Target, a DUF4288 domain-containing protein from Pseudomonadota: MALVYVTDIEYQADIKVFAVNERYQADLCFFEVDRDYKANTEAKWFFEDKDYKATVKIYWVEHEYQADLKVFRVTQEHLAGWQKSHRLITRLGKYTY

Starting binder, a nanobody: QVQLVESGGGLVQAGGSLRLSCAASGASSSRYTMTWFRQAPGKEREFVAAVRWSRGRTTYLPSVKGRFTISRDNAKNTVYLQMSSLKPEDTAVYYCGGVPLLTRYSEEFISYWGQGTQVTVSS

Predicted starting complex, target first:
């Protein structure tokens, strides 16, 4: 379950994230969901407005070299997923054993 | 769900002012960068202004900088676009949009759109 809290204070974040311009550049393609219960994989993101409800806190960085994770938002659910092996696989969700 | 409702559009004389409002509702709307875009007839939708949910950092289309001011009231979940020194070229439908990305304001990154409000500037 990926309940994502966006912080504007870098040291509060669990991971630093950069949004790439093209799908092939991403480590993870995410599909935005409109309800927390729909965020049932690491690639389905619900943007949580309360930090105590979140499974992961992120900080958006301005440059690729600053990022722990490169992401691309997709508009179709079946396109969401990890695009390559990455050290953060299983680290974005509460129930991702 | 996140819903965005724009208001405040209308007809105004060149040199005049208008304030657009965008009321947001929904659990995740407070953590979005809020934007204004506009679309004139026969033209592509273009970025106008953005404001982050925190600390008030703003970005503007160069042609409106100094004339338009974006602001937000997080207590009311409302975003404003104060437009001054309006020109006929500012005539467009103005759209409020929400994006979870801090640095990417291209149209394709917007997660939620309002229905738009018409601004018409007469000469």
């Amino acid at each position: 379950m990926a309940l994502v809290y966006v912080t504007d204070i870098e040291y509060q974040a669990d991971i630093k994230v950069f949004a790439v311009n093209e799908r092939y550049q991403a480590d993870l393609c995410f599909f935005e969901v409109d309800r927390d219960y729909k965020a049932n994989t690491e690639a389905k993101w619900f943007f949580e407005d309360k930090d105590y409800k979140a499974t992961v806190k992120i900080y958006w960085v301005e440059h690729e070299y600053q990022a722990d994770l490169k992401v691309f938002r997709v508009t179709q659910e079946h396109l969401a997923g990890w695009q390559k092996s990455h050290r953060l696989i299983t680290r974005l969700g509460k129930y991702t054993y | 769900q996140v819903q965005l409702v724009e208001s405040g559009g209308g007809l105004v004389q060149a040199g005049g002012s208008l304030r657009l409002s965008c009321a947001a509702s929904g659990a995740s709307s407070s953590r979005y960068t809020m934007t204004w875009f506009r679309q004139a007839p026969g033209k592509e939708r273009e970025f106008v202004a953005a404001v982050r949910w925190s600390r008030g950092r703003t970005t503007y289309l160069p042609s409106v900088k100094g004339r338009f001011t974006i602001s937000r009231d997080n207590a009311k979940n409302t975003v404003y676009l104060q437009m001054s020194s309006l020109k006929p070229e500012d005539t467009a439908v103005y759209y409020c949009g929400g994006v979870p990305l801090l640095t990417r304001y291209s149209e394709e990154f917007i997660s939620y759109w309002g229905q738009g409000t018409q601004v018409t500037v007469s000469s």

The site combines aromatic target residues (Y5, F47, W60) with acidic ones (D8, E32, D34, D49, E62) and the basic R73. All three binder loops, CDR1 to CDR3, reach it. Numbering runs sequentially along each chain, without an antibody scheme. Every structure and binding effect here is computed, and none is measured. Each trial is compared with the baseline, the best design so far, initially the starting binder.

## Trial 1: A27K

Binder A27, in CDR1, only grazes target D49. What does a lysine do here?

The design ranks about level, and the baseline stays. K27 makes no steady contact with the target, so its charge probably has little to act on.

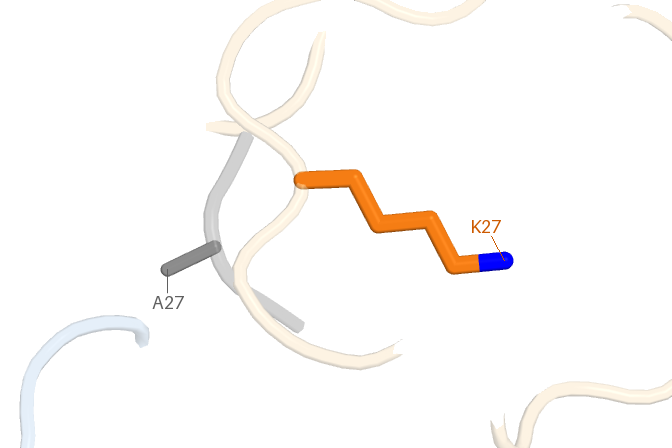
A27K, with the old binder laid onto the new pose, the old side chain gray and the new orange; target residues would be blue, but none is close enough to draw. Each close-up shows one of several predicted models, with close polar atoms joined by dashes; a bond that most other predictions lack is treated as absent in the text.

## Trial 2: R31V, P100I, Y112L

In CDR1, R31 hydrogen-bonds to target Y5 and lies against Y5 and D49. In CDR3, P100 rests on target F47 and makes a backbone hydrogen bond to W60, while Y112 skims target E32, V33 and D34. How do three branched aliphatic replacements fare?

The variant is inferior by the score and has no reliable pose. Valine cannot make R31's side-chain hydrogen bond, but any of the changes could be responsible.

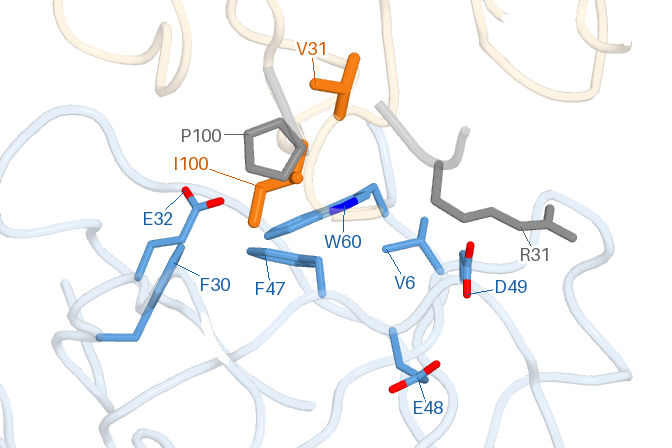
P100I and R31V, laid onto the earlier pose, near target V6, E32, F47, D49 and W60.

## Trial 3: S111D

S111, in CDR3, hydrogen-bonds to target E32. What follows when it becomes aspartate?

The design is far less likely to bind, by the model, and its placement is uncertain. A carboxylate replaces a hydrogen-bond donor and probably repels E32.

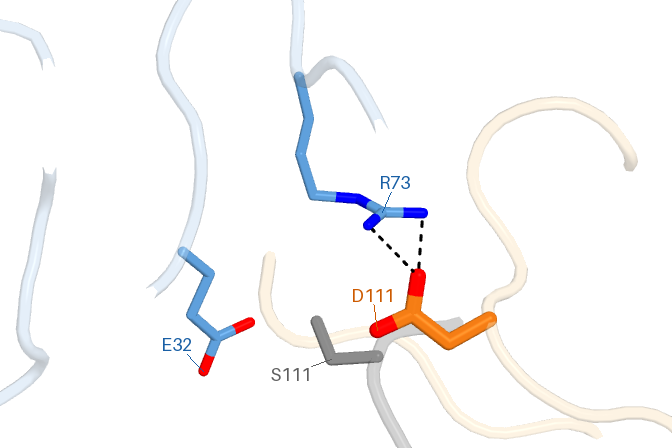
S111D beside target E32 and R73.

## Trial 4: Y32L, W53R, L102F

Binder Y32 (CDR1) hydrogen-bonds to target E32 and leans on F47. W53 (CDR2) covers target V6 and D8, and L102 (CDR3) meets target W60. What comes of changing all three?

The variant ranks lower, with no dependable pose. Losing the rings at 32 and 53 may cost packing, though the effects cannot be separated.

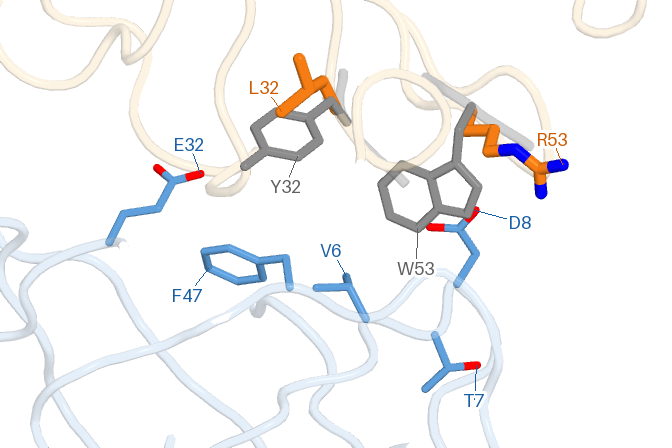
W53R and Y32L near target V6, D8, E32 and F47.

## Trial 5: S28K, W53F, R104D

S28 (CDR1) touches target F47, W53 lies over target V6 and D8, and R104 (CDR3) rests against target A19 and hydrogen-bonds to its backbone. How does this combination compare?

It is inferior by the score, and the model cannot place it reliably. Reversing the charge at 104 on an acidic target is one possible cause among the three.

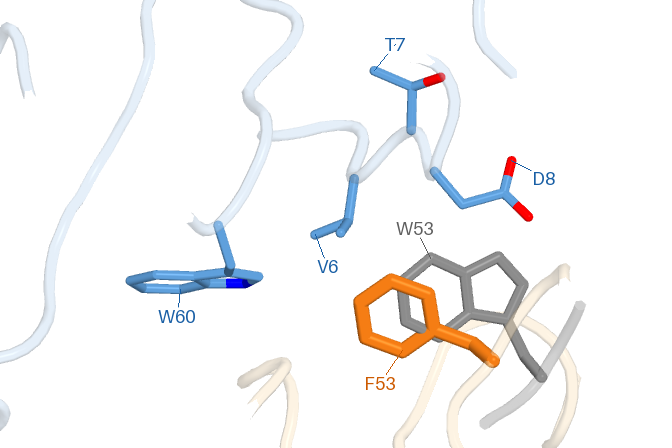
W53F, laid onto the earlier pose, near target V6, T7, D8 and W60.

## Trial 6: R31H, P100L, S111D

Binder R31 contacts target Y5 and D49, P100 contacts F47 and W60, and S111 bonds to E32. What happens with histidine, leucine and aspartate in their places?

Binding is less likely, by the model, and the pose is unsettled. S111D is harmful alone, so this says little about its companions.

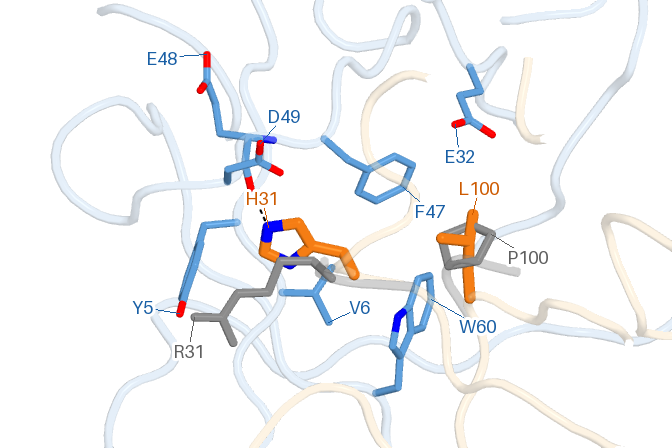
R31H and P100L near target Y5, E32, F47, D49 and W60.

## Trial 7: R52H, R55T, L102F

In CDR2, R52 forms a salt bridge with target E62, and R55 brushes target D8 and I9. L102 sits against target W60. Where does this variant rank?

It ranks lower and lacks a trustworthy pose. Removing positive charge near target acids may be the cost, although L102F could contribute.

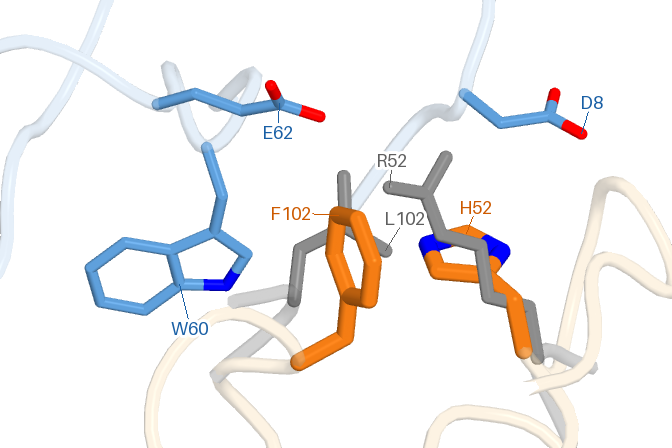
L102F and R52H, laid onto the earlier pose, near target D8, W60 and E62.

## Trial 8: R52P, S54P, R55N

Within CDR2, R52 pairs with target E62, S54 touches and hydrogen-bonds to target D8, and R55 is at the edge of D8 and I9. What do two prolines and an asparagine do?

The design is far inferior by the score, with no clear placement. The prolines cannot supply those side-chain bonds and may also distort the loop.

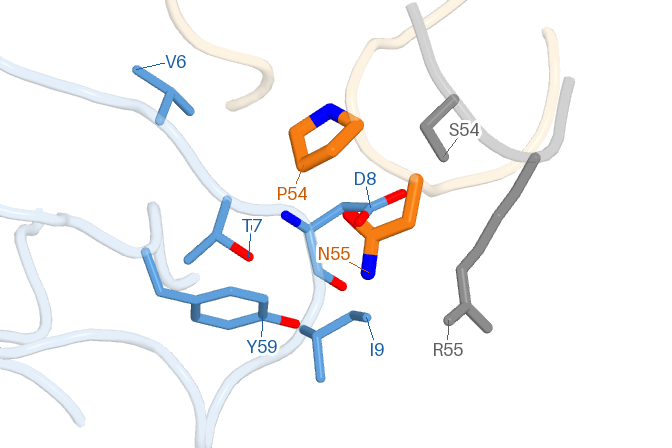
S54P and R55N, laid onto the earlier pose, near target V6, T7, D8, I9 and Y59.

## Trial 9: Y112L

Y112 makes only glancing contact with target E32, V33 and D34. How does leucine fare on its own?

The variant is less likely to bind, by the model, and its pose is doubtful. Such light contacts do not explain this; the tyrosine may help support CDR3.

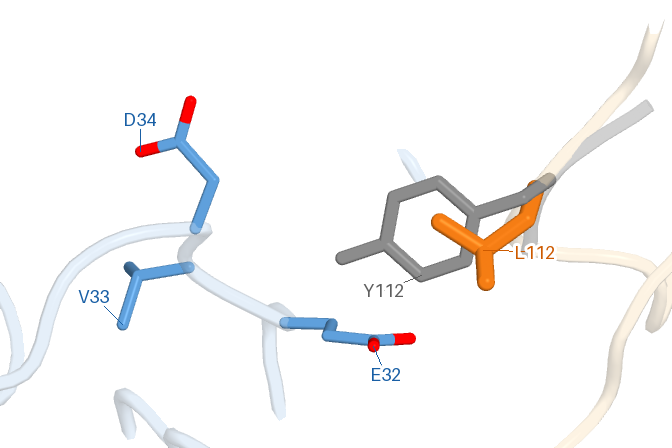
Y112L beside target E32, V33 and D34.

## Trial 10: Y32I

Binder Y32 offers its hydroxyl to target E32 and its ring to F47. What is the effect of isoleucine?

The design ranks lower and cannot be placed with confidence. Like leucine in trial 4, isoleucine has neither ring nor hydroxyl, suggesting that one or both matter.

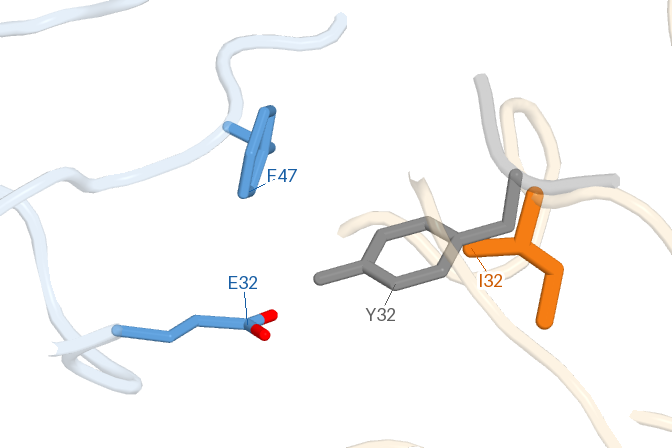
Y32I beside target E32 and F47.

## Trial 11: S28G, L102P, T103W

S28 touches target F47, while in CDR3 L102 meets target W60 and T103 meets E62. What do glycine, proline and tryptophan bring?

The variant is superior by the score and becomes the baseline, carrying all three changes forward. G28 makes a backbone hydrogen bond to target D49, and P102 and W103 keep the contacts with W60 and E62. Binder Y32 now presses against target E32, and Y112 against D34. Binder L101 leaves target A19, and E108 and I110 lose their backbone bonds to target R73. A more flexible CDR1, a stiffer CDR3 or the larger ring could each help.

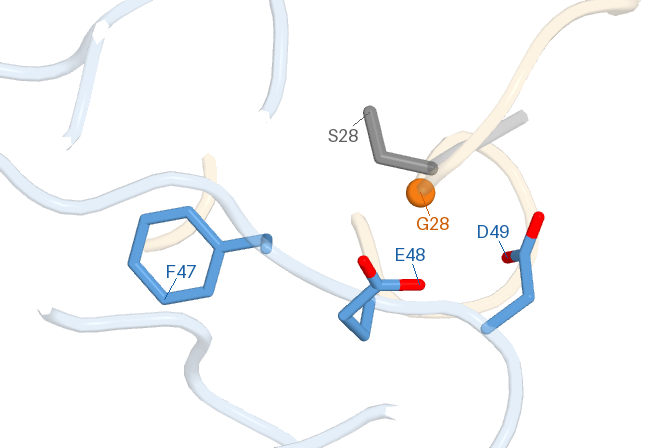
S28G near target F47, E48 and D49.

## Trial 12: S30E

S30, in CDR1, lightly contacts target D49. How does glutamate compare?

The design is about as likely to bind, by the model, so the baseline stands. E30 lies against D49 and bonds to it through the backbone, but brings like charges together, and these effects may cancel. Binder Y32 and Y112 also lose their newly gained packing.

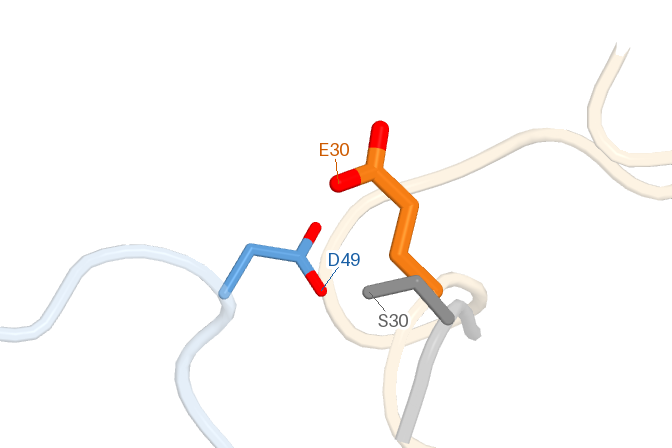
S30E beside target D49.

## Trial 13: R31K, P100W, S111Y

In this baseline, R31 touches and hydrogen-bonds to target Y5. P100 rests against target E32 and F47, with a backbone bond to W60, and S111 hydrogen-bonds to target E32 and R73. What do lysine and two aromatic rings do?

The variant ranks far lower. K31 still touches Y5 but bonds to the backbone of target V6 instead. W100 keeps the packing without the W60 bond, and Y111 merely lies against R73. Binder L101 regains target A19, while Y32, F109 and Y112 lose contacts. The rings may crowd the area around target E32, though no change is isolated.

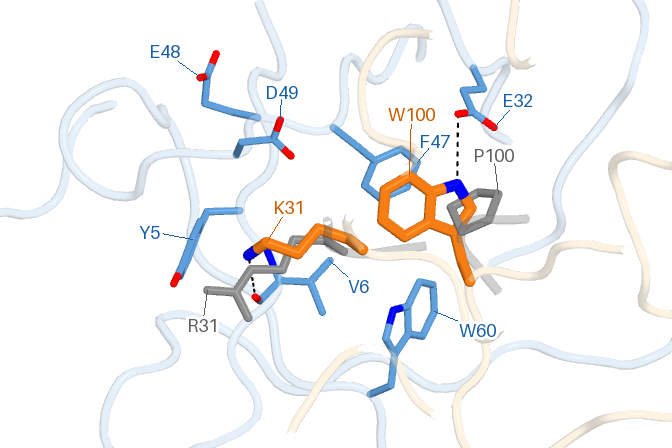
R31K and P100W near target Y5, V6, E32, F47 and W60.

## Trial 14: P100S

P100 lies against target E32 and F47 and bonds to W60 through the backbone. What does serine alone do?

The design is more likely to bind, by the model, and S100 joins the baseline. It gives up the W60 bond but keeps F47 and hydrogen-bonds to E32. Binder S29 and S30 also gain backbone bonds to target D49. A small hydroxyl probably suits the carboxylate of E32 better than a nonpolar ring does.

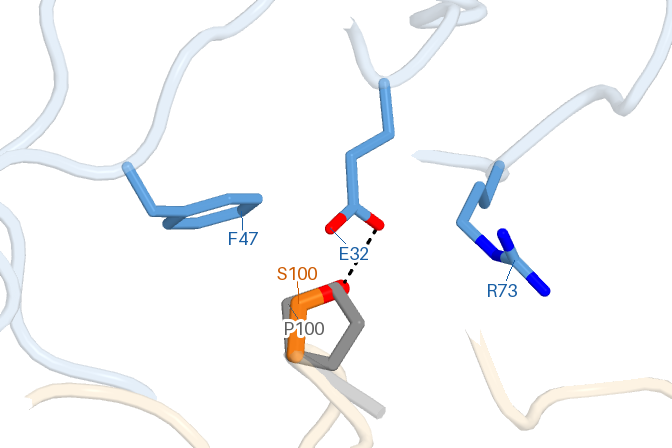
P100S near target E32, F47 and R73.

## Trial 15: I110V

I110, in CDR3, now only skirts target R73. What is the effect of trimming it to valine?

The variant ranks higher and is the new baseline. V110 touches R73 just as lightly. Elsewhere, binder R52 gains a salt bridge with target D8, W53 leaves target T7, and F109 loses its backbone bond to R73. The local contacts do not explain the gain, which may be indirect.

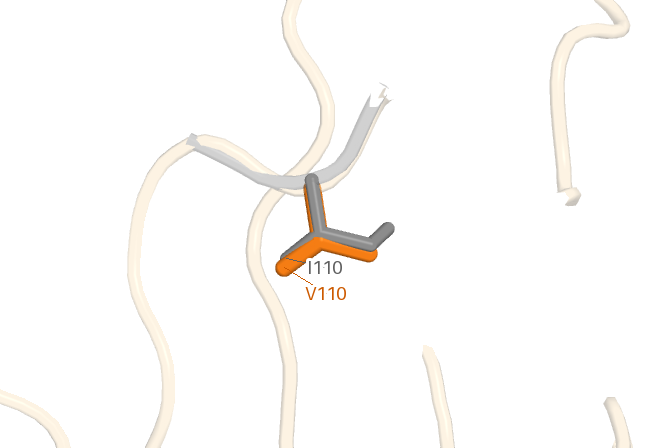
I110V, with no target residue close enough to draw.

## Trial 16: S100D

S100 hydrogen-bonds to target E32 and touches F47. How does aspartate fare here?

It is far inferior by the score, with no reliable pose. As at 111, a donor to E32 becomes a like charge, and repulsion is the likely reason.

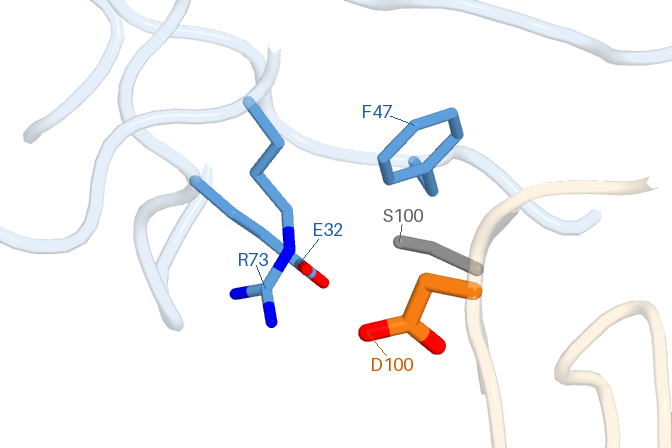
S100D near target E32, F47 and R73.

## Trial 17: W103Y

W103 now spreads across target W60, V61 and E62. What happens with tyrosine?

The design ranks lower, and W103 stays. Y103 leaves that patch and hydrogen-bonds to the backbone of target A19. Binder W53, R57 and R104 gain contacts with target T7, E62 and V20 respectively, but the S29 bond to D49 and the R52 bridge to D8 disappear. The broader tryptophan ring probably covers the patch better.

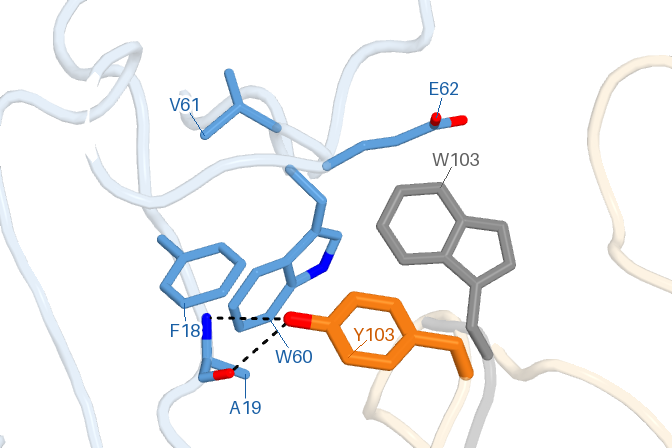
W103Y near target A19, W60, V61 and E62.

## What the target wants

The best design overall carries S28G, P100S, L102P, T103W and I110V. It is far superior to the start by the score, and its interface is predicted with confidence.

Final binder: QVQLVESGGGLVQAGGSLRLSCAASGAGSSRYTMTWFRQAPGKEREFVAAVRWSRGRTTYLPSVKGRFTISRDNAKNTVYLQMSSLKPEDTAVYYCGGVSLPWRYSEEFVSYWGQGTQVTVSS

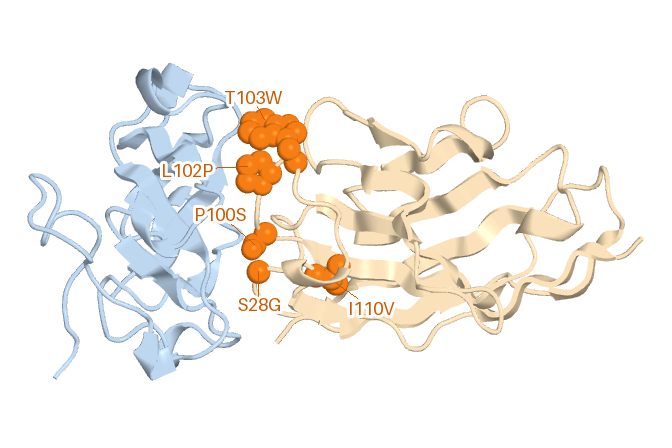
The final complex, with the target pale blue, the binder pale orange and the side chains that differ from the start as orange spheres.

The predictions favor neutral hydrogen-bond donors around target E32: small serines at binder 100 and 111, and tyrosine at 32, whose ring also meets target F47. Around target W60 they favor nonpolar surface from binder L101, P102 and W103, with tryptophan preferred to tyrosine at 103. They also favor V110 and Y112, for reasons the contacts leave unclear.

At the edges, the backbone of binder 28 to 30 engages target D49, R31 meets Y5, R52 and S54 meet D8, W53 covers V6, and R104 bonds to A19 and N21. These side chains at 31, 52 to 54 and 104 are changed only in groups, so their individual worth is uncertain.

Above all, the predictions argue against aspartate at 100 or 111, beside target E32. They also disfavor the aliphatic replacements tried at 32 and 112 and, less certainly, bulky rings at 100 and 111 or prolines in CDR2.